User: What surface does my 79-residue minibinder cover on its target, a phage integrase family protein from Microcystis?

Target: MKVNGNGQAKILSQAELDRLFAGFDNDRDRCLFGICFHTGCRISEALQLTVNDVGTAITFRKSTTKGKKGTRSIPVNPALRKILDLYLQEFQPDSYLFPSFHNAREKGHLHRSSADLILRNACERAGLKGVSTHSFRRSALTMLTSSPP

Starting binder: HLSPEERALIEYRASMLAVFASDYLDDNADVPEDHPRKRRMRKLYNRAKEILRTGNASLAEPREILRRIAAIIKEDAAQ

Structure prediction before any mutation:
Amino acid sequence: MKVNGNGQAKILSQAELDRLFAGFDNDRDRCLFGICFHTGCRISEALQLTVNDVGTAITFRKSTTKGKKGTRSIPVNPALRKILDLYLQEFQPDSYLFPSFHNAREKGHLHRSSADLILRNACERAGLKGVSTHSFRRSALTMLTSSPP
Amino acid sequence: HLSPEERALIEYRASMLAVFASDYLDDNADVPEDHPRKRRMRKLYNRAKEILRTGNASLAEPREILRRIAAIIKEDAAQ
């Protein structure tokens, strides 16, 4: 039986998460991976978000969800709200939440390969091995099981 | 007597429950529905959706359900 997002991806401690997030170069990168951590979404789902998908909740459309039956919405918790506000205070995208600046002809979103490279580089700076985008989901589950009632 | 913050926390936690449970069920779509772990996960998913629909849960219930989801995932990793 397959394990949900749990293959061999590292589970990050709070200290390791803090190091990783501090090591991202900018507020866009923190926002992208902050969404992955605080909503449990896949990176491909986060990359396809538009500004209209973000309000008091983040809405993930059916076409962006692997094998899922419909649109789902995840409330924005206070920690994620701060991350979103920092990014959106500095930058006002008009369509995709994370537009591609190197792909102006297509007016698309940040490519998956770029997001993977960003994560890899941040993990190298933080001295972390075995981290993938699945690590955020695994870490979120672990931390939610130990949070206060 | 739940505060607005406590209600929001329940809603957030229940939304995350639904994400973890649905992701597991999608990743195991080919597993028969009568498999013990899949049946348990389906129950937890259904309870999470009920919490989201009604708003009726204690502060402790979402964390207890999260622990059960985590235990099922851990059992699969031990296979």
């Amino acid at each position: 039986m397959k394990v949900n997002g749990n293959g061999q991806a590292k589970i990050l401690s709070q200290a390791e998460l803090d190091r990783l997030f501090a090591g991202f170069d900018n507020d866009r990168d923190r926002c992208l991976f902050g969404i992955c951590f605080h909503t449990g979404c896949r990176i491909s789902e986060a990359l396809q978000l538009t500004v209209n998908d973000v309000g008091t909740a983040i809405t993930f459309r059916k076409s962006t969800t692997k094998g899922k039956k419909g649109t789902r919405s995840i409330p924005v918790n206070p920690a994620l709200r701060k991350i979103l506000d920092l990014y959106l205070q500095e930058f006002q995208p008009d369509s995709y939440l994370f537009p591609s600046f190197h792909n102006a002809r297509e007016k698309g979103h940040l490519h998956r390969s770029s997001a993977d490279l960003i994560l890899r580089n941040a993990c190298e700076r933080a001295g972390l091995k075995g981290v993938s985008t699945h690590s955020f989901r695994r870490s979120a589950l672990t931390m939610l099981t130990s949070s206060p009632p | 007597h739940l505060s607005p913050e406590e209600r929001a926390l329940i809603e957030y936690r229940a939304s995350m429950l639904a994400v973890f449970a649905s992701d597991y069920l999608d990743d195991n779509a080919d597993v028969p529905e009568d498999h013990p772990r899949k049946r348990r996960m389906r129950k937890l998913y259904n309870r999470a959706k009920e919490i989201l629909r009604t708003g009726n849960a204690s502060l402790a219930e979402p964390r207890e359900i999260l622990r059960r989801i985590a235990a099922i995932i851990k059992e699969d990793a031990a296979q």

Expert: It covers a largely nonpolar helical patch around the target's Leu141 and Leu144, the adjoining surface at His38 and Ile74, and the loop around Ser147. The target's Arg42 and Arg137 form a charged edge, and its N-terminus joins in. The binder mainly uses helices 1 and 3. All structures and outcomes here are computed, with nothing measured in a lab.

User: Classify the N28H+L59V candidate as affinity-enhancing, affinity-reducing, or neutral.

Expert: Neutral, as predicted, so the starting design stays. The binder's Asn28, on helix 1, rests against target Met1 and hydrogen-bonds to the Lys2 backbone, whereas histidine makes no lasting contact. Binder loop position 59 only grazes target Pro149 either way. The lost N-terminal contacts appear dispensable here.

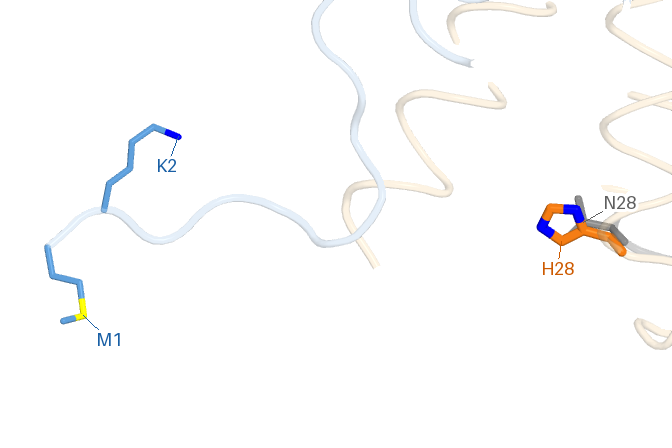
N28H beside target Met1 and Lys2, with the old side chain gray, the new one orange and target residues blue. Dashes in these pictures mark polar contacts in a single prediction; the description keeps to bonds found in a majority of the models.

User: Should I expect R13K+L66M to boost binding?

Expert: No, expect about the same binding, and neither edit is kept. On binder helix 1, lysine loses Arg13's hydrogen bonds to target Ser147 and the Pro148 backbone. On helix 3, Met66 keeps leucine's contacts with target Leu144 and Thr145 and adds Leu141. A loss and a gain may cancel.

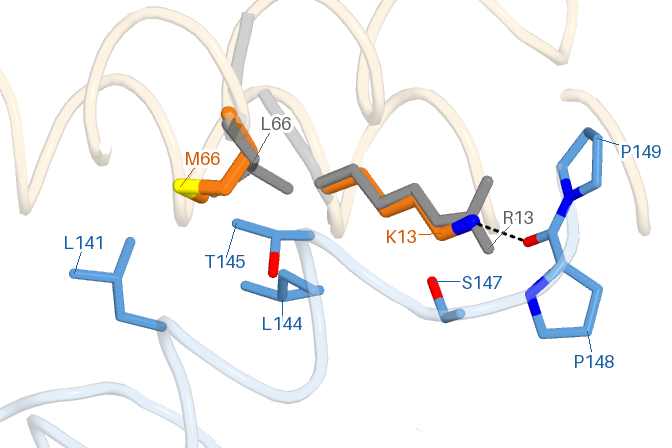
R13K+L66M near target Leu141, Leu144, Thr145, Ser147 and Pro148.

User: Does D23L+D26V+H35M hurt binding?

Expert: Yes, predicted binding suffers badly, and no reliable complex emerges. The binder's Asp23 had formed salt bridges with target Arg42 and Arg137, while Asp26 skimmed target Lys66 and His35 met target Met1. Replacing acids with hydrocarbons plausibly suits this positive edge poorly.

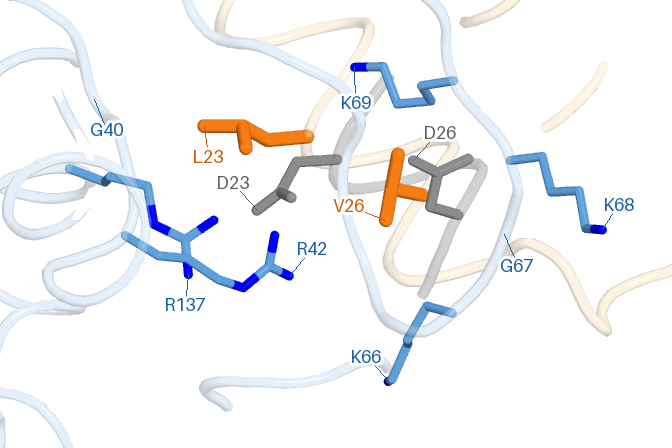
D23L+D26V near target Arg42, Lys66, Lys69 and Arg137.

User: Determine whether binding rises after F20N+Y24L+D26Y.

Expert: No, it is predicted to fall steeply, leaving the binder's placement uncertain. Phe20, on binder helix 1, had lain against target Arg137, Ala140, Leu141 and Leu144, and Tyr24 against target Met1. Small, polar asparagine probably cannot cover the ring's patch, although the other edits may contribute.

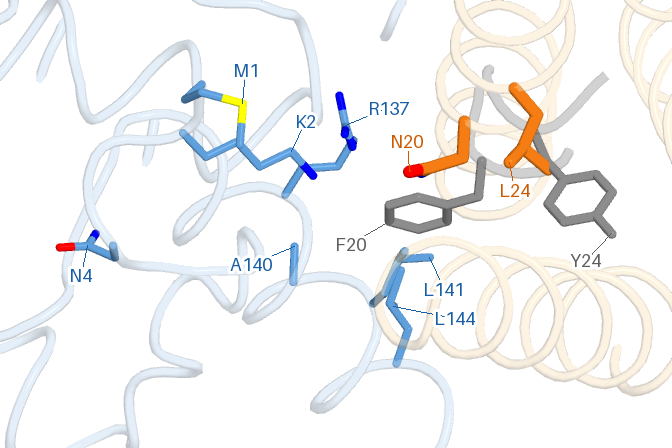
F20N+Y24L with target Met1, Arg137, Leu141 and Leu144.

User: Would you expect D23N+D27H+A60I to destabilise the complex?

Expert: No, it is predicted to be stabilised, and this becomes the best design so far. The binder's Asn23 replaces the salt bridges to target Arg42 and Arg137 with hydrogen bonds. His27 gives up aspartate's bridges to target Arg42 and Lys66, and Ile60 newly brushes target Pro149. Neutral polar partners may be enough at this edge, but the contacts do not explain the gain. All three edits carry forward.

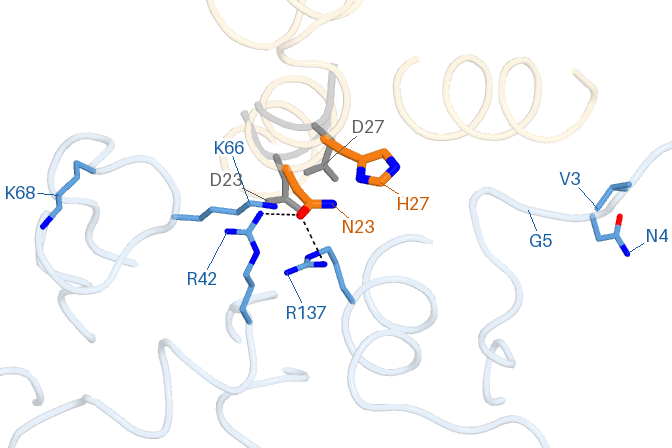
D23N+D27H near target Asn4, Arg42, Lys66 and Arg137.

User: Is Y12H+R13M+I60M likely to make the binder stickier?

Expert: No, it is predicted to be far less sticky than the best design so far, with no dependable binding arrangement. The binder's Tyr12, on helix 1, had leaned on target Ile74 and hydrogen-bonded to Asn77 and the His38 backbone. Histidine may not reach as far, and methionine cannot supply binder Arg13's hydrogen bonds.

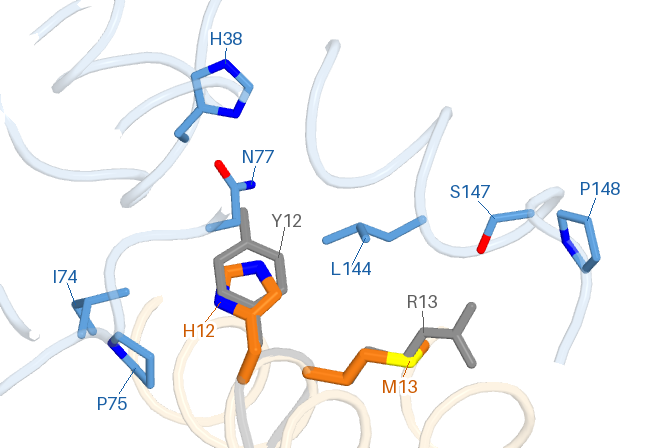
Y12H+R13M laid onto the earlier design's pose, near target His38, Ile74, Asn77 and Ser147.

User: Is R13V+N23D affinity-enhancing, affinity-reducing, or neutral?

Expert: Strongly affinity-reducing, by prediction. The binder's Asp23 regains its salt bridges with target Arg42 and Arg137, but Val13 loses hold of target Ser147 and Pro148. Shortening Arg13 is a plausible cause, though undoing Asn23 could also cost something.

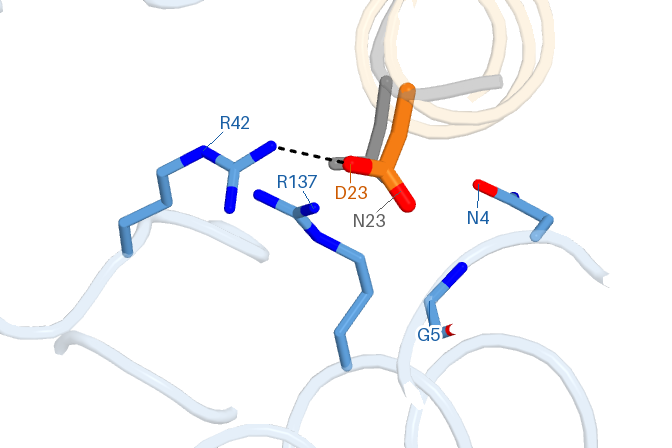
N23D beside target Arg42 and Arg137.

User: Should I expect a boost in binding from E11A+R13L+F20Q?

Expert: No, expect a large decline. The binder's Ala11 scarcely reaches target Pro75, which glutamate lay against, and Leu13 loses arginine's hydrogen bonds. Gln20 bonds to the backbone of target Arg137 but lets go of Ala140 and Leu144. That new bond apparently cannot offset the combined losses.

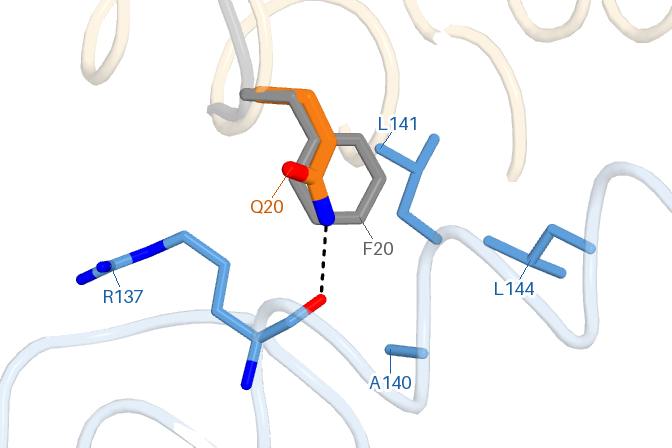
F20Q with target Arg137, Ala140, Leu141 and Leu144.

User: Does M16H+F20Q hurt binding?

Expert: Yes, severely in the prediction, which finds no convincing complex. The binder's Met16 had nestled against target His38, Thr39 and Leu144, one helical turn from binder Phe20. Making both more polar probably disrupts a continuous hydrophobic surface at the centre of the interface.

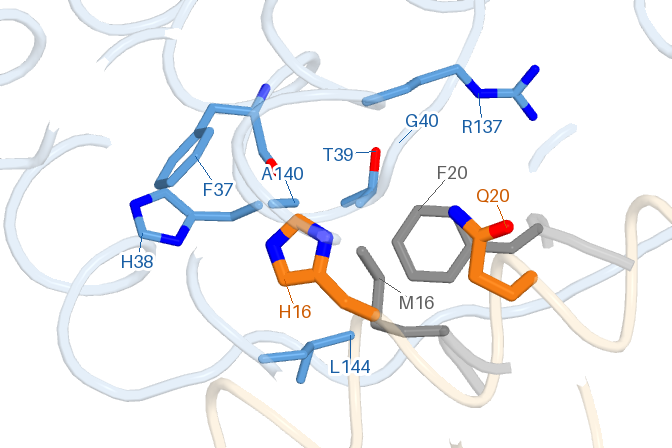
M16H+F20Q near target His38, Thr39, Ala140 and Leu144.

User: Determine whether binding rises with Y12M+R63Q+I73Y.

Expert: No, computed binding drops sharply, and the new contacts cannot be trusted. Methionine lacks the ring and hydroxyl that binder Tyr12 offered target His38 and Asn77. On binder helix 3, Arg63 had bonded to the target's Ser147 backbone, and Ile73 only skirted target Leu141. Losing the tyrosine may matter most, but it is not isolated.

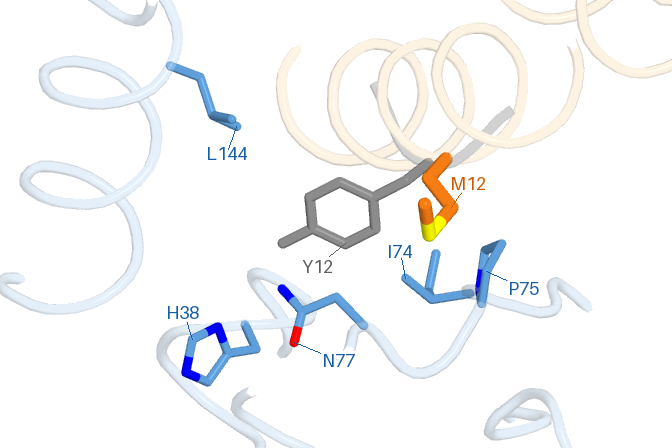
Y12M laid onto the earlier design's pose, beside target His38, Ile74 and Asn77.

User: Would R13F+F20I+A70W destabilise the complex?

Expert: Yes, it is predicted to be greatly destabilised, with no clear docking position. The binder gives up Arg13's hydrogen-bonding group and Phe20's ring. Its Ala70, on helix 3, had sat against target Leu141, where tryptophan may be too bulky.

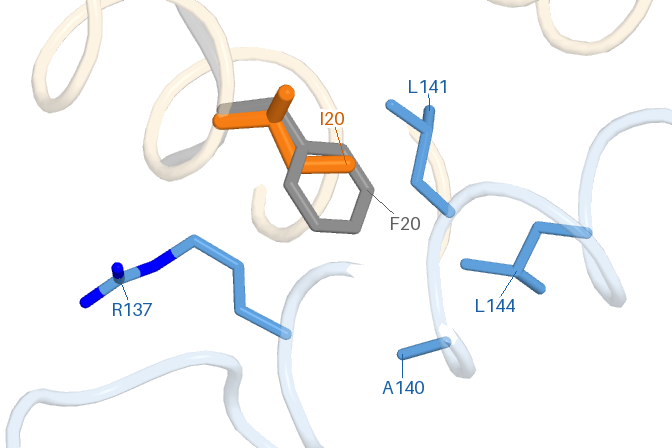
F20I laid onto the earlier design's pose, facing target Arg137, Ala140, Leu141 and Leu144.

User: Is R63V+L66A likely to make the binder stickier?

Expert: Yes, it is predicted to be stickier, and both edits join the best design so far. The binder's Val63 loses arginine's backbone hydrogen bond but fits against target Thr145, Ser146 and Ser147, while Ala66 touches target Thr145 as well as Leu144. Binder Arg13 shifts its bonds to the backbone of target Leu144 and Ser146, and binder Leu9 meets target Pro148. Smaller side chains may let this stretch of target settle closer.

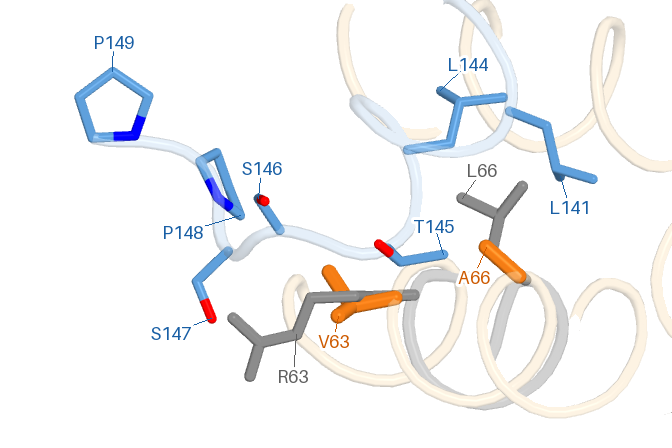
R63V+L66A near target Leu144, Thr145, Ser146 and Ser147.

User: Classify R13N+H35S+P62L by its effect on affinity.

Expert: It is predicted to be heavily affinity-reducing, without a credible bound structure. Asparagine is probably too short for binder Arg13's bonds to target Leu144 and Ser146. The binder's His35 had met target Met1 and its Pro62 had grazed target Leu144, so those edits may share the blame.

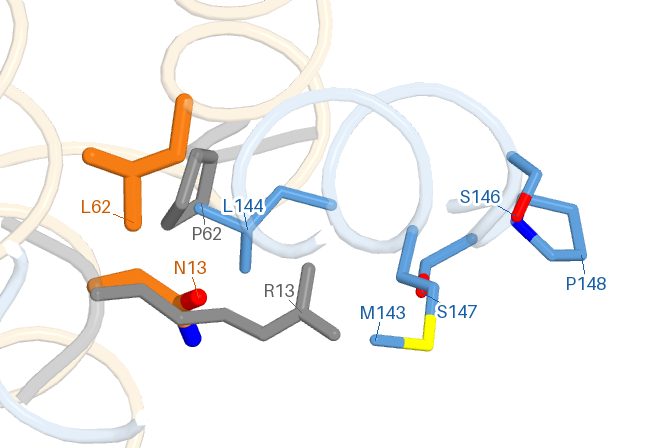
R13N+P62L near target Leu144, Ser146 and Ser147.

User: Should I expect F20E+Y24K+I69W to boost binding?

Expert: No, expect a steep decline, with the binding geometry unresolved. Glutamate would put a charge where binder Phe20 covered target Ala140, Leu141 and Leu144, which is likely costly. The binder also loses Tyr24's ring beside target Met1 and gains bulk where Ile69 met target Leu141.

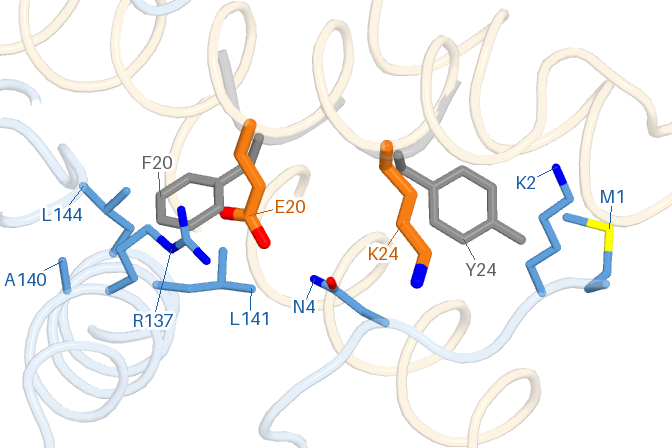
F20E+Y24K laid onto the earlier design's pose, with target Met1, Arg137, Leu141 and Leu144.

User: Does Y12T+V19E hurt binding?

Expert: Yes, modelled binding is much weaker. The binder's Thr12 loses tyrosine's contacts with target His38, Ile74 and Asn77. Glu19 keeps valine's contact with target Arg72 and adds a salt bridge, but also approaches the target's negative Glu45. Lost packing and charge repulsion may together outweigh the bridge.

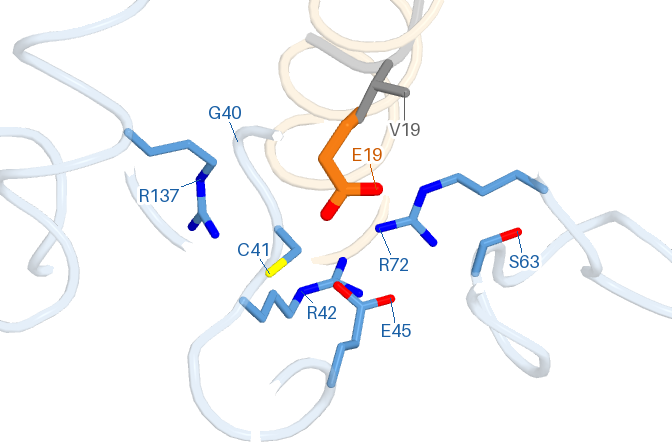
V19E near target Arg42, Glu45 and Arg72.

User: Determine whether binding rises after R13W+I69F+A70Y.

Expert: No, it is predicted to fall a long way, and the binder cannot be placed with confidence. Tryptophan is unlikely to reproduce binder Arg13's bonds to the target backbone. The binder's Ile69 and Ala70 both faced target Leu141, and two aromatic rings might crowd it.

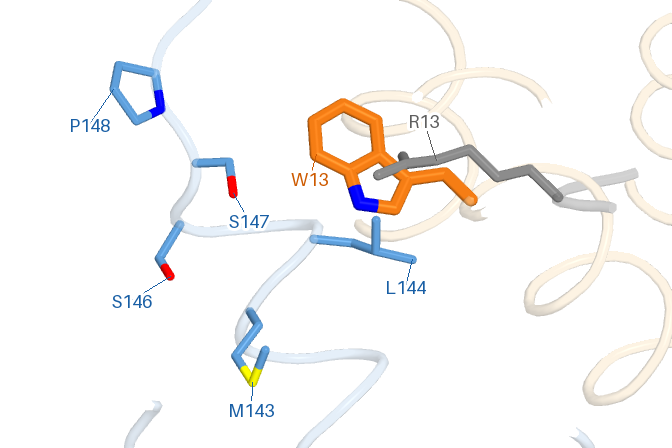
R13W beside target Leu144, Ser146 and Pro148.

User: Would you expect F20I+N28M+A70Y to destabilise the complex?

Expert: Yes, destabilisation is predicted, though less drastic than for the previous candidate. The binder's Ile20 retains target Arg137 and Leu141 but loses Ala140 and Leu144. Met28 releases the target's N-terminus, while Tyr70 reaches target Thr145 as well as Leu141. Isoleucine seems a partial substitute for the ring, and bulk at position 70 does not necessarily prevent docking.

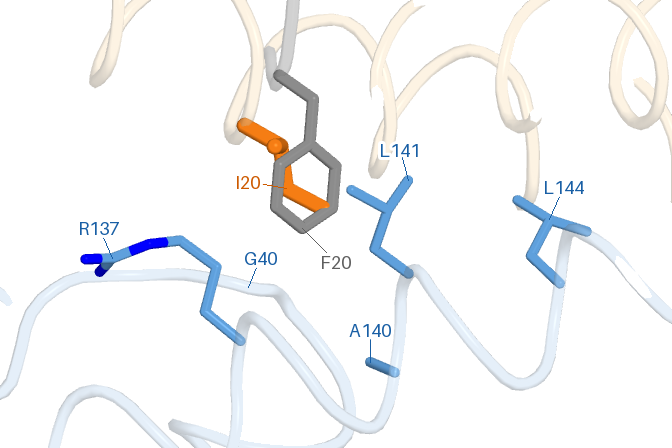
F20I with target Arg137, Ala140, Leu141 and Leu144.

User: Is Y12K+H35M likely to make the binder stickier?

Expert: No, expect it to be much less sticky, with no well-defined complex. Flexible, charged lysine is probably a poor replacement for binder Tyr12 against target His38, Ile74 and Asn77. The change at binder His35, next to target Met1, may add to the loss.

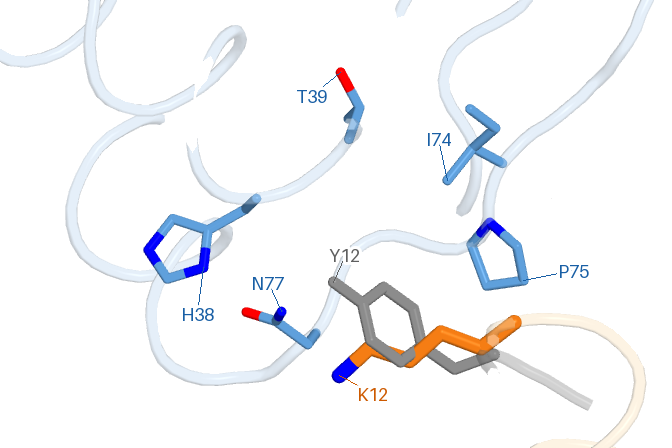
Y12K near target His38, Ile74 and Asn77.

User: Classify R13N+S15N as affinity-enhancing, affinity-reducing, or neutral.

Expert: Strongly affinity-reducing, according to the prediction. The binder's Asn13 still touches target Leu144 but loses the backbone bonds to it and Ser146. Asn15 presses on target Ile74, which serine only brushed, while binder Tyr12 loses that contact and its bond to target His38. Asn15 may be displacing the tyrosine, so both edits could do harm.

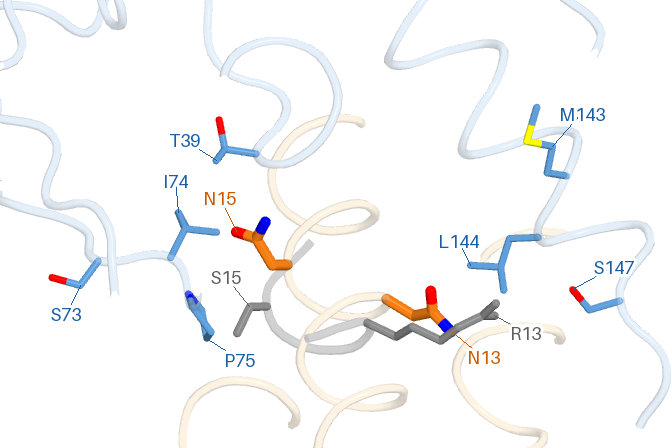
R13N+S15N near target Ile74, Pro75, Leu144 and Ser147.

User: Which candidate is best overall?

Expert: The one carrying D23N+D27H+A60I+R63V+L66A. It has a confidently modelled interface and is predicted to bind far better than the start.

Final binder: HLSPEERALIEYRASMLAVFASNYLDHNADVPEDHPRKRRMRKLYNRAKEILRTGNASLIEPVEIARRIAAIIKEDAAQ

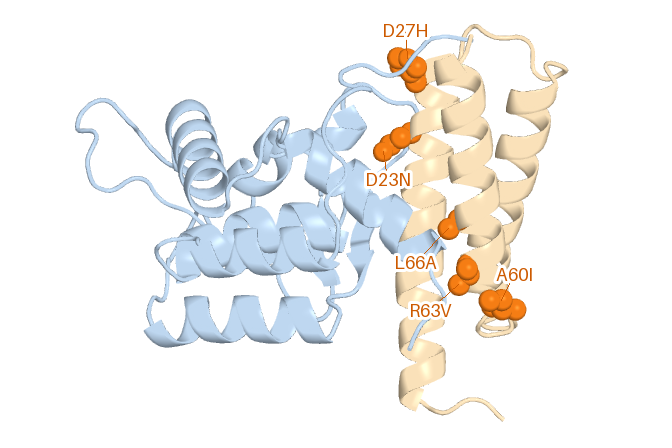
The final complex, with the target pale blue, the binder pale orange and side chains that differ from the start as orange spheres.

User: What does this target want from a binder?

Expert: The predictions favor a hydrophobic centre on helix 1, with Met16 and Phe20 covering the target from His38 and Thr39 across to Leu141 and Leu144. Beside it they favor side chains with reach and hydrogen-bond donors: Tyr12 against target His38, Ile74 and Asn77, and Arg13 at the target backbone around Leu144 and Ser146. Lysine is the only replacement at position 13 seen in a candidate that holds level.

On helix 3, they favor compact Val63 and Ala66 together near target Thr145, with nonpolar Ile69 and Ala70 against target Leu141. Facing target Arg42 and Arg137, a polar residue such as Asn23 serves without a salt bridge.

They disfavor polar or charged replacements in the hydrophobic centre, loss of the ring at binder position 12 or 20, and short or hydrophobic residues at 13. Added bulk at 69 or 70 appears only in poorer candidates. Because every candidate combines edits, these preferences for individual positions remain inferences.